The target is a bacterial pilus assembly protein.

Target sequence: MQKTIIDSGPLIALFDGSDKYHNKVLNFIKSYKGKLITSWPVITEVSHMLDFNLQVQIDFLKWCEMGGIEVYNITQDEISNIRIMMEKYIDIPMDLANGTLMYIANKEKIKNIVSIDSDFDIYITLKKQSLNNLLKKT

Starting nanobody, numbered sequentially along the chain: EVQLVESGGGLVQTGGSLRLSCTASGSISNFIFMGWYRQVPGTQYELVAGIFLSGVTYYEDSVKGRFTISRDNAKNTLYLQMNSLKPEDTGMYYCAGLLGFPEAFSWGQGTQVTVSS

Predicted structure:
């Protein structure tokens, strides 16, 4: 079963019909067969950006409960791995949400991402490869 | 594997009305979001109207006040009431819905709406 990391941008776009990326993300979701994985920092960013309607924020969380995405749990002893990565990419930069996604990709050996953010073209996994952004080809 | 089947499209004159229906093969309570999308051939799909499980609705600016989306959970049916139709409303209308894992999305076959001047 395919596993893919998903960033904040696509999730915001999916839950906001006026977002210019809504249709592009919809087309990806229409054809994607597998599990979408994200982190709590990403969930926080999405919730913040959906504050135009508090009930939509709640609906997004309900969709997470229904298995729309899997929220990866990062423990305190894993923070150092993320901090070191953010230090490596300080000049880009790499924010916490992006850092958690790259950490999950390395730990779970995931090669695919769904993101609107071009910074993921720059970040390199432990296998010396950038993540394959599935949204670019849709 | 919830299937969606649209009906109610057709030819109508400017100023007329149509009611689109979308019947699901399973419970529509499994959709966190359902919507009506339209496409004119050669163009991108656009979300015309949507409704979340909570009942929150979305309407594209060009249809506000003229179109009303609603759902009937007991009948597993999504509706789009389209009033004061304009030629610009012409297109293929699709019912679609966002689900959870493992089937993330369901999309119907579409129903044609043609508004003559």
């Amino acid at each position: 079963m395919q596993k893919t990391i998903i960033d904040s941008g696509p999730l915001i776009a999916l839950f906001d019909g006026s977002d210019k990326y809504h249709n592009k993300v919809l087309n990806f979701i229409k054809s994607y067969k597998g599990k979408l994985i994200t982190s709590w920092p990403v969930i926080t960013e999405v919730s913040h950006m959906l504050d135009f309607n508090l009930q939509v924020q709640i609906d997004f969380l309900k969709w997470c409960e229904m298995g729309g995405i899997e929220v990866y749990n990062i423990t305190q002893d894993e923070i150092s791995n993320i901090r070191i990565m953010m230090e490596k990419y300080i000049d880009i930069p790499m924010d916490l949400a992006n850092g958690t996604l790259m950490y999950i990709a390395n730990k779970e050996k995931i090669k695919n991402i769904v993101s609107i953010d071009s910074d993921f073209d720059i970040y390199i996994t432990l296998k010396k490869q950038s993540l394959n952004n599935l949204l670019k080809k849709t | 594997e919830v299937q969606l089947v649209e009906s109610g499209g057709g030819l109508v004159q400017t100023g007329g009305s149509l009611r689109l229906s979308c019947t699901a093969s399973g419970s529509i309570s499994n959709f966190i979001f359902m919507g009506w999308y339209r496409q004119v051939p050669g163009t991108q799909y656009e979300l015309v109207a949507g409704i979340f499980l909570s009942g929150v609705t979305y309407y594209e600016d060009s249809v506000k006040g003229r179109f009303t989306i609603s759902r009937d959970n007991a009948k597993n049916t999504l509706y789009l009431q389209m009033n004061s139709l304009k030629p610009e409303d012409t297109g293929m209308y699709y019912c679609a819905g966002l689900l959870g894992f493992p089937e993330a999305f369901s999309w119907g076959q579409g129903t044609q709406v043609t508004v003559s001047s």

Nothing here was tested at the bench; all structures and effects on binding are model predictions.

The first candidate, S54→Y in the nanobody's CDR2, is disfavored by the calculation. The serine sits against target Q55 and hydrogen-bonds to target D59. Tyrosine touches both and reaches I58 too, but loses the hydrogen bond, which the extra surface apparently cannot repay.

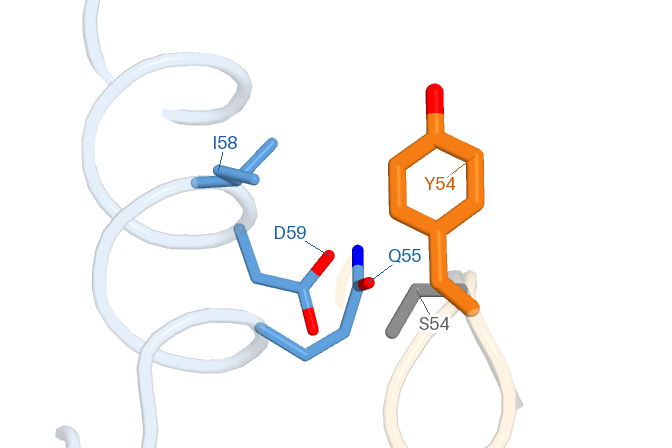
S54→Y beside target Q55, I58 and D59, with the old side chain gray, the new one orange and target residues blue. Here and below, any dashes link polar atoms that lie close in one sampled model; the text follows the consensus of the predictions, so the two can differ.

G100→V in CDR3 leaves predicted binding about the same and is not kept. Valine rests on target M66, G67 and G68, which glycine only grazes, and binder E103 gains a salt bridge to target K33. However, binder F101 loses its backbone hydrogen bond to G67 and binder I32 leaves M66, so gains and losses may cancel.

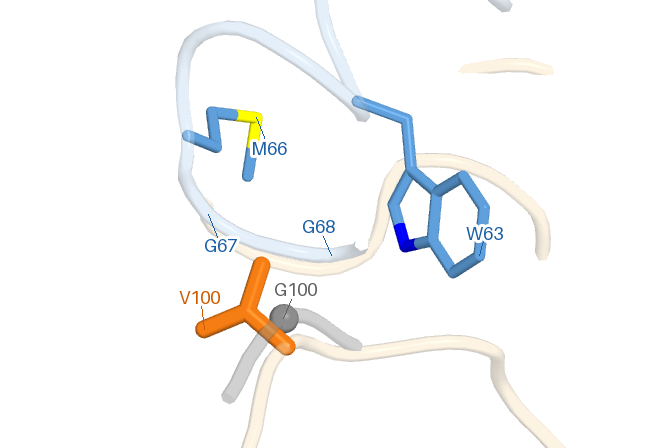
G100→V with target W63, M66, G67 and G68.

I32→F in CDR1 is predicted to impair binding severely. Isoleucine lies along a target helix, against D59, K62, W63 and M66. With phenylalanine the model finds no reliable binding mode, perhaps because the ring is too large for that space.

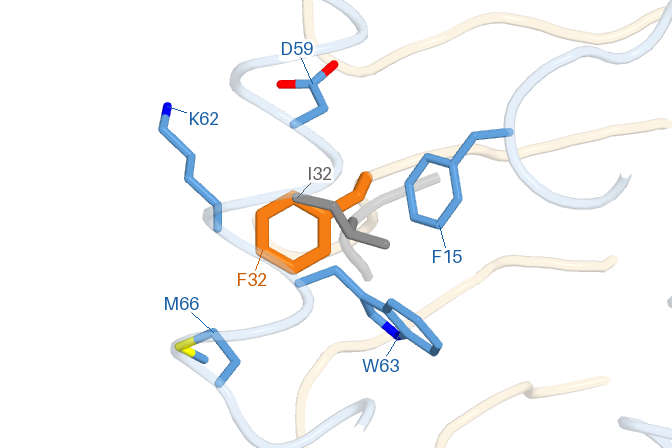
I32→F with target F15, D59, K62, W63 and M66.

The calculation strongly disfavors V56→L in CDR2. The binder's valine nestles against target N53, Q55 and V56, while the leucine variant cannot be placed with confidence. Leucine is just as hydrophobic, so its extra length and different branching are the likelier problem.

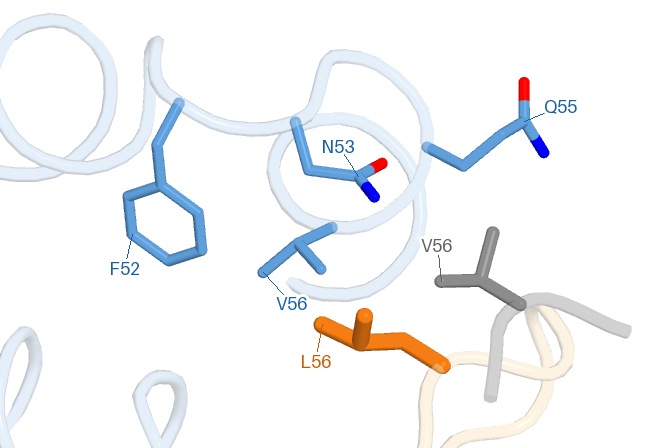
V56→L with target F52, N53, Q55 and V56.

V56→M is also predicted to impair binding badly. Methionine is flexible, yet it too leaves the complex uncertain, which suggests that this patch has little room for anything longer than valine.

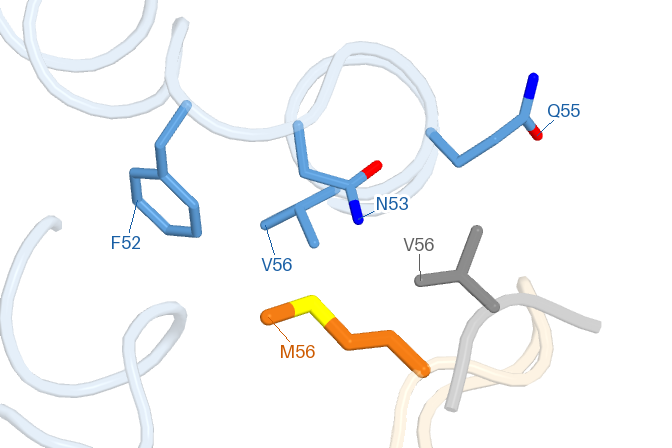
V56→M with target F52, N53, Q55 and V56.

The combination S54→T + L99→R + F101→I is heavily disfavored by the calculation. It alters three anchors at once: S54 hydrogen-bonds to target D59, the backbone of L99 to target W63, and F101 lies against target M1, K35 and G67. No trustworthy complex emerges, and the blame cannot be assigned to any one mutation.

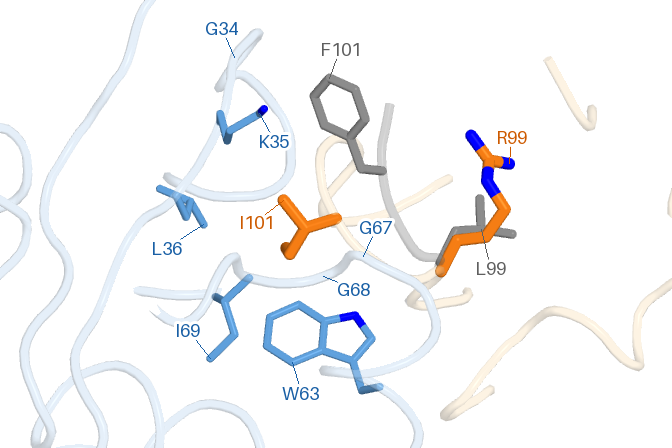
F101→I and L99→R, laid onto the earlier design's pose, with target K35, L36, W63, G67 and G68.

Y58→P in CDR2 is predicted to impair binding sharply. The tyrosine covers target G17 and S18, and with proline there is no dependable pose. Proline removes that reach along with a backbone NH, and may distort the nanobody's own strand.

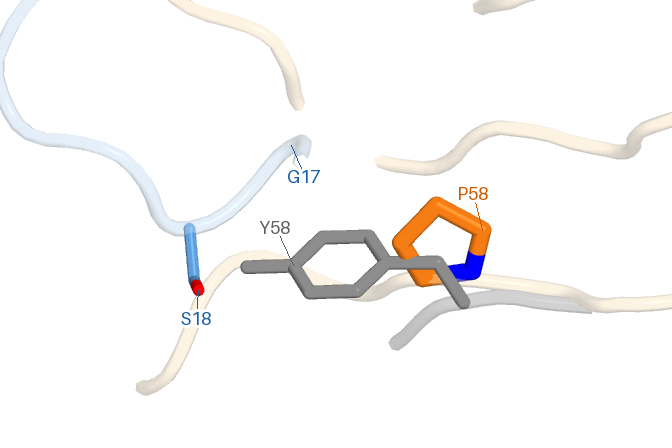
Y58→P with target G17 and S18.

V56→S is disfavored by the calculation, though less than leucine or methionine. Serine hydrogen-bonds to target N53 but gives up valine's packing against N53, Q55 and V56. Together, the three substitutions point to a site that prefers a compact, nonpolar side chain.

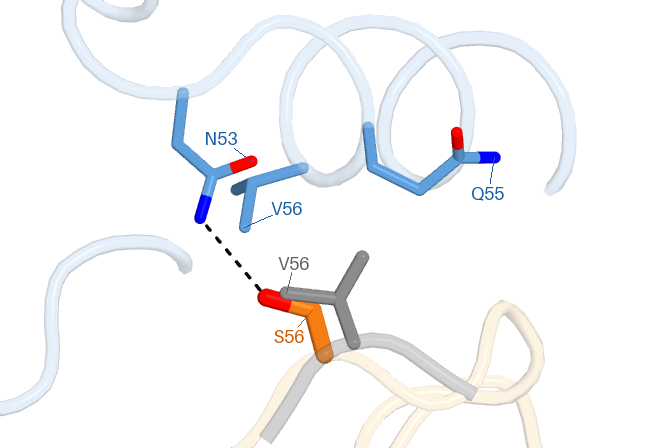
V56→S with target N53, Q55 and V56.

With I32→V + V56→S + L98→V, predicted binding is greatly impaired. All three side chains shrink, including L98 in CDR3, which normally contacts the hydrophobic target residues L14, F15 and W63. The model no longer settles on a pose. V56→S alone does less harm, so the other two probably add to the damage, in unknown shares.

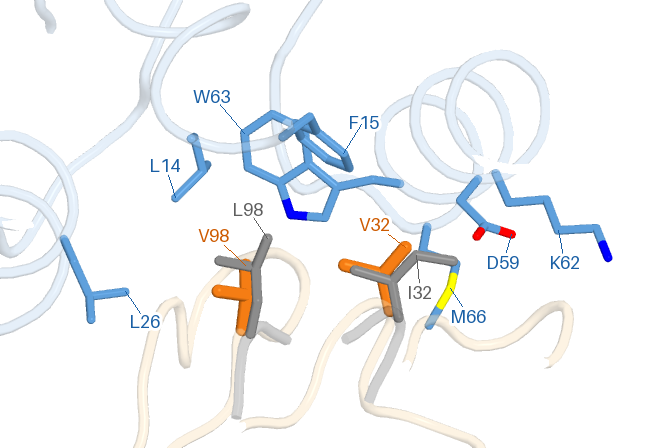
I32→V and L98→V with target L14, F15, D59, K62, W63 and M66.

Y58→Q is favored by the calculation and becomes the best design so far. Where tyrosine simply leans on target G17 and S18, glutamine hydrogen-bonds to the backbone of F15 and G17, and the nanobody's framework residue L47 shifts from target H22 to G17. Exposed main chain, where a helix gives way to a loop, plausibly suits an amide better than a ring.

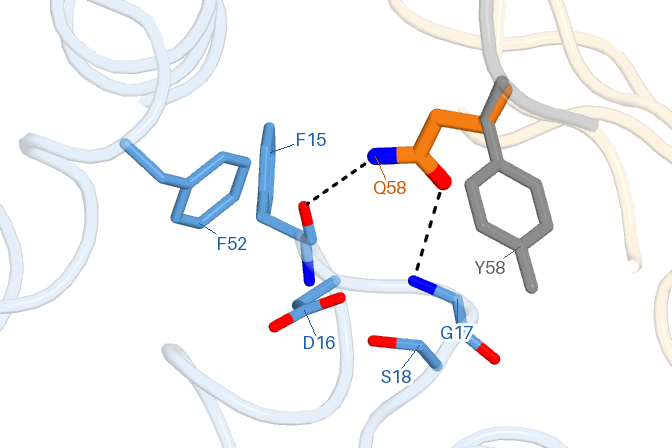
Y58→Q with target F15, D16, G17 and S18.

Changing that new glutamine, Q58→E, is predicted to impair binding. Glutamate keeps a hydrogen bond to the backbone of target G17 but loses the one to F15. The shapes are nearly identical, so the likely cause is the loss of the amide donor, or a negative charge placed near target D16.

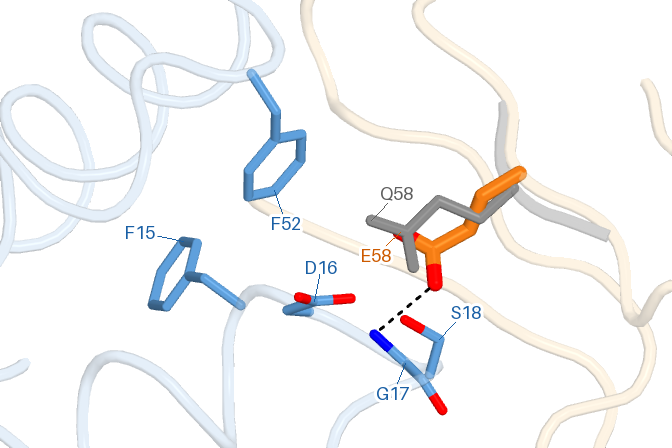
Q58→E with target F15, D16, G17 and S18.

F52→Y in CDR2 is strongly disfavored by the calculation. The binder's phenylalanine fits against target F15, V56 and D59, and one added hydroxyl is enough to leave the docking unresolved. The ring tip may be too enclosed to accept a polar group.

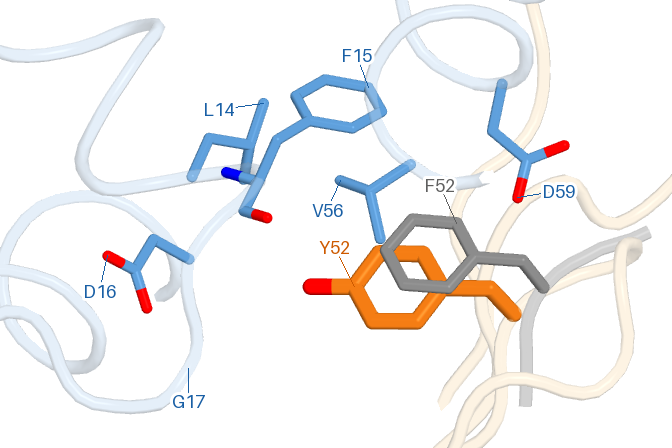
F52→Y with target L14, F15, V56 and D59.

E103→F in CDR3 is predicted to improve binding substantially, and it joins Q58 in the best design so far. The glutamate has no lasting contact with the target, whereas phenylalanine settles among target I29, Y32, L36 and W63. Filling this previously unused hydrophobic pocket probably explains the gain. The surroundings adjust too: the backbone hydrogen bond from binder F101 to target G67 gives way to one from G100 to G68, and framework Q44 and Y45 pick up packing against target N23 and L26.

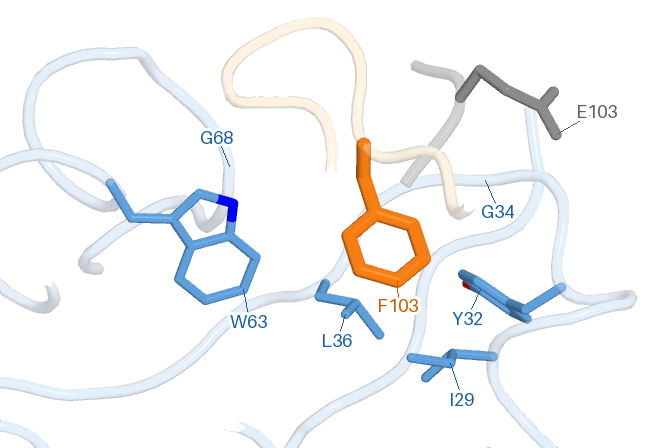
E103→F, with the old binder laid onto the new pose, among target I29, Y32, L36 and W63.

The calculation disfavors S29→Y in CDR1. Both side chains merely brush target M66, so local contacts do not explain the result. Farther away, binder F103 gains contact with target G68, but Q44 and Y45 lose contacts with N23, L26 and K30, hinting at a shift in the whole nanobody.

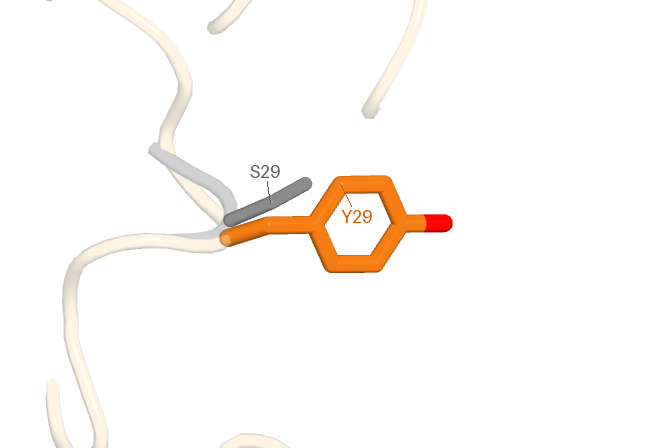
S29→Y, with no target residue close enough to be drawn.

F33→M + G100→M + F101→G is predicted to improve binding, and all three are carried into the best design so far. In CDR1, M33 reaches target L14 and F15, where phenylalanine had no stable contact. In CDR3, M100 lies against target K62 and M66 while keeping the backbone hydrogen bond to G68, and G101 largely gives up the contact with G67. Binder Q58 loses its bond to target F15. The methionines may add useful nonpolar packing, and glycine may ease the loop's turn, but none is tested alone.

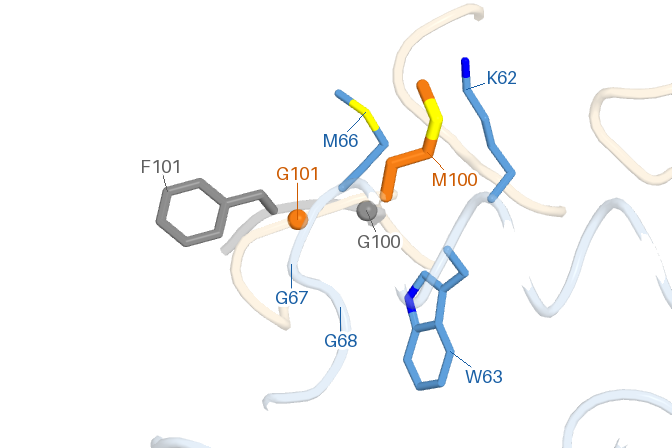
G100→M and F101→G with target K62, W63, M66, G67 and G68.

L99→M + G101→K + F103→R is disfavored by the calculation. M99 retains the backbone hydrogen bond to target W63, and K101 hardly meets the target. R103 still touches target L36 and W63 and hydrogen-bonds to the backbone of Y32 and G34, but no longer packs against I29 or Y32. Binder M100 also loses its bond to G68. A charge in the hydrophobic pocket is a reasonable suspect, though the three effects cannot be separated.

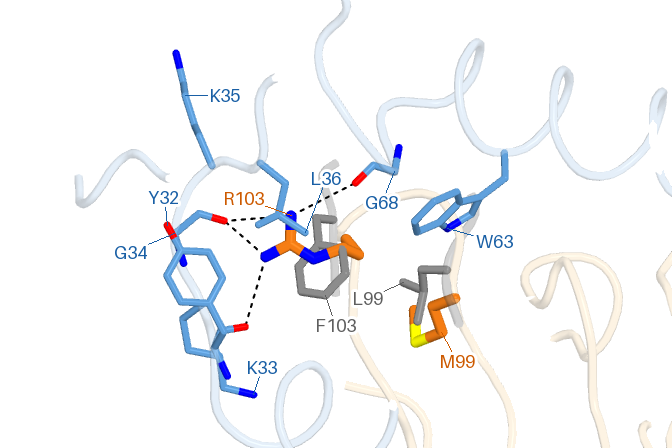
F103→R and L99→M with target Y32, G34, L36, W63 and G68.

F105→S in CDR3 is predicted to impair binding greatly. The phenylalanine spans L26, I29 and K30 on one face of a target helix. Serine offers only a hydrogen bond to the backbone of I29, and neighboring framework packing against target N23 and L26 is lost as well. As at binder position 56, a polar bond seems a poor trade for well-fitted nonpolar surface.

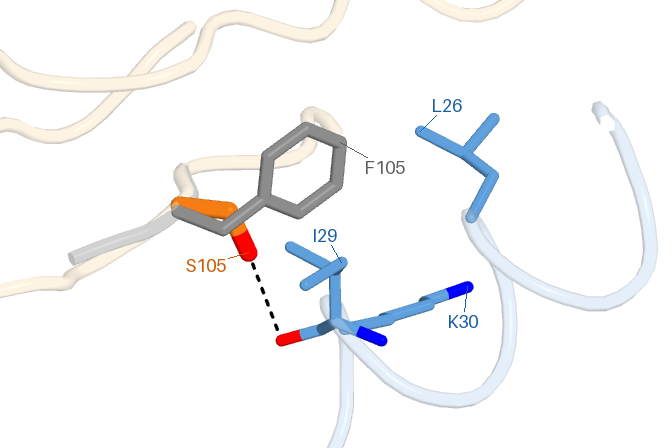
F105→S with target L26, I29 and K30.

L53→I in CDR2 makes no appreciable difference to predicted binding and is not kept. Leucine only skims target D59, and isoleucine skims D59 and K62, as befits a position at the rim of the interface.

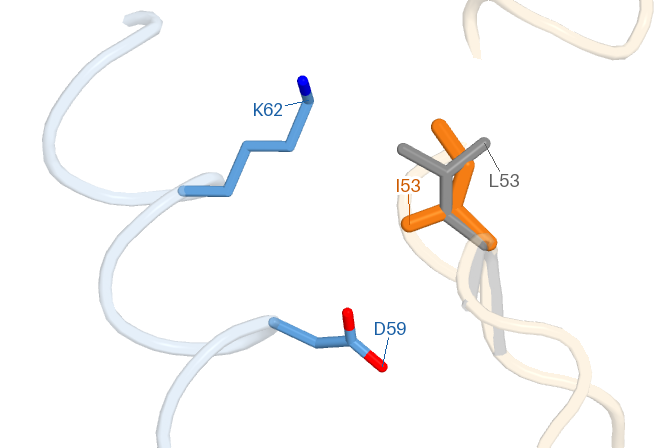
L53→I with target D59 and K62.

The best design overall carries F33→M + Y58→Q + G100→M + F101→G + E103→F. It is strongly favored over the starting nanobody by the calculation, and its interface is modelled with confidence.

Final sequence: EVQLVESGGGLVQTGGSLRLSCTASGSISNFIMMGWYRQVPGTQYELVAGIFLSGVTQYEDSVKGRFTISRDNAKNTLYLQMNSLKPEDTGMYYCAGLLMGPFAFSWGQGTQVTVSS

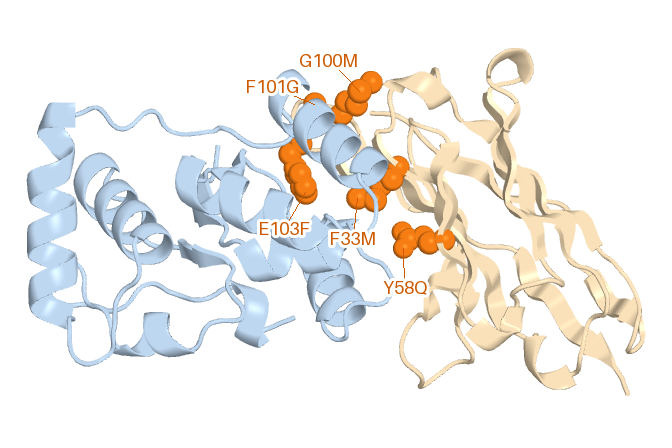
The final complex, with the target pale blue, the binder pale orange and side chains that differ from the start as orange spheres.

For this target, the predictions favor well-fitted hydrophobic side chains across its helices. The clearest gain comes from phenylalanine at binder position 103, in the pocket formed by target I29, Y32, L36 and W63, with binder F105 covering L26, I29 and K30 alongside. Binder I32, F52 and L98 surround the patch at target F15 and W63, and a compact valine suits position 56. M33, M100 and G101 are favored as a set, while the nanobody's Y37, Q44, Y45, L47 and W107 hold the target helix running from H22 to K30.

Polar groups are favored at specific sites: a small serine at binder position 54 for target D59, and a neutral glutamine at 58 for the backbone of target G17. The predictions argue against extra bulk at binder positions 29, 32, 54 and 56, a hydroxyl on the ring at 52, proline or glutamate at 58, and trading the packing at 56 or 105 for a hydrogen bond.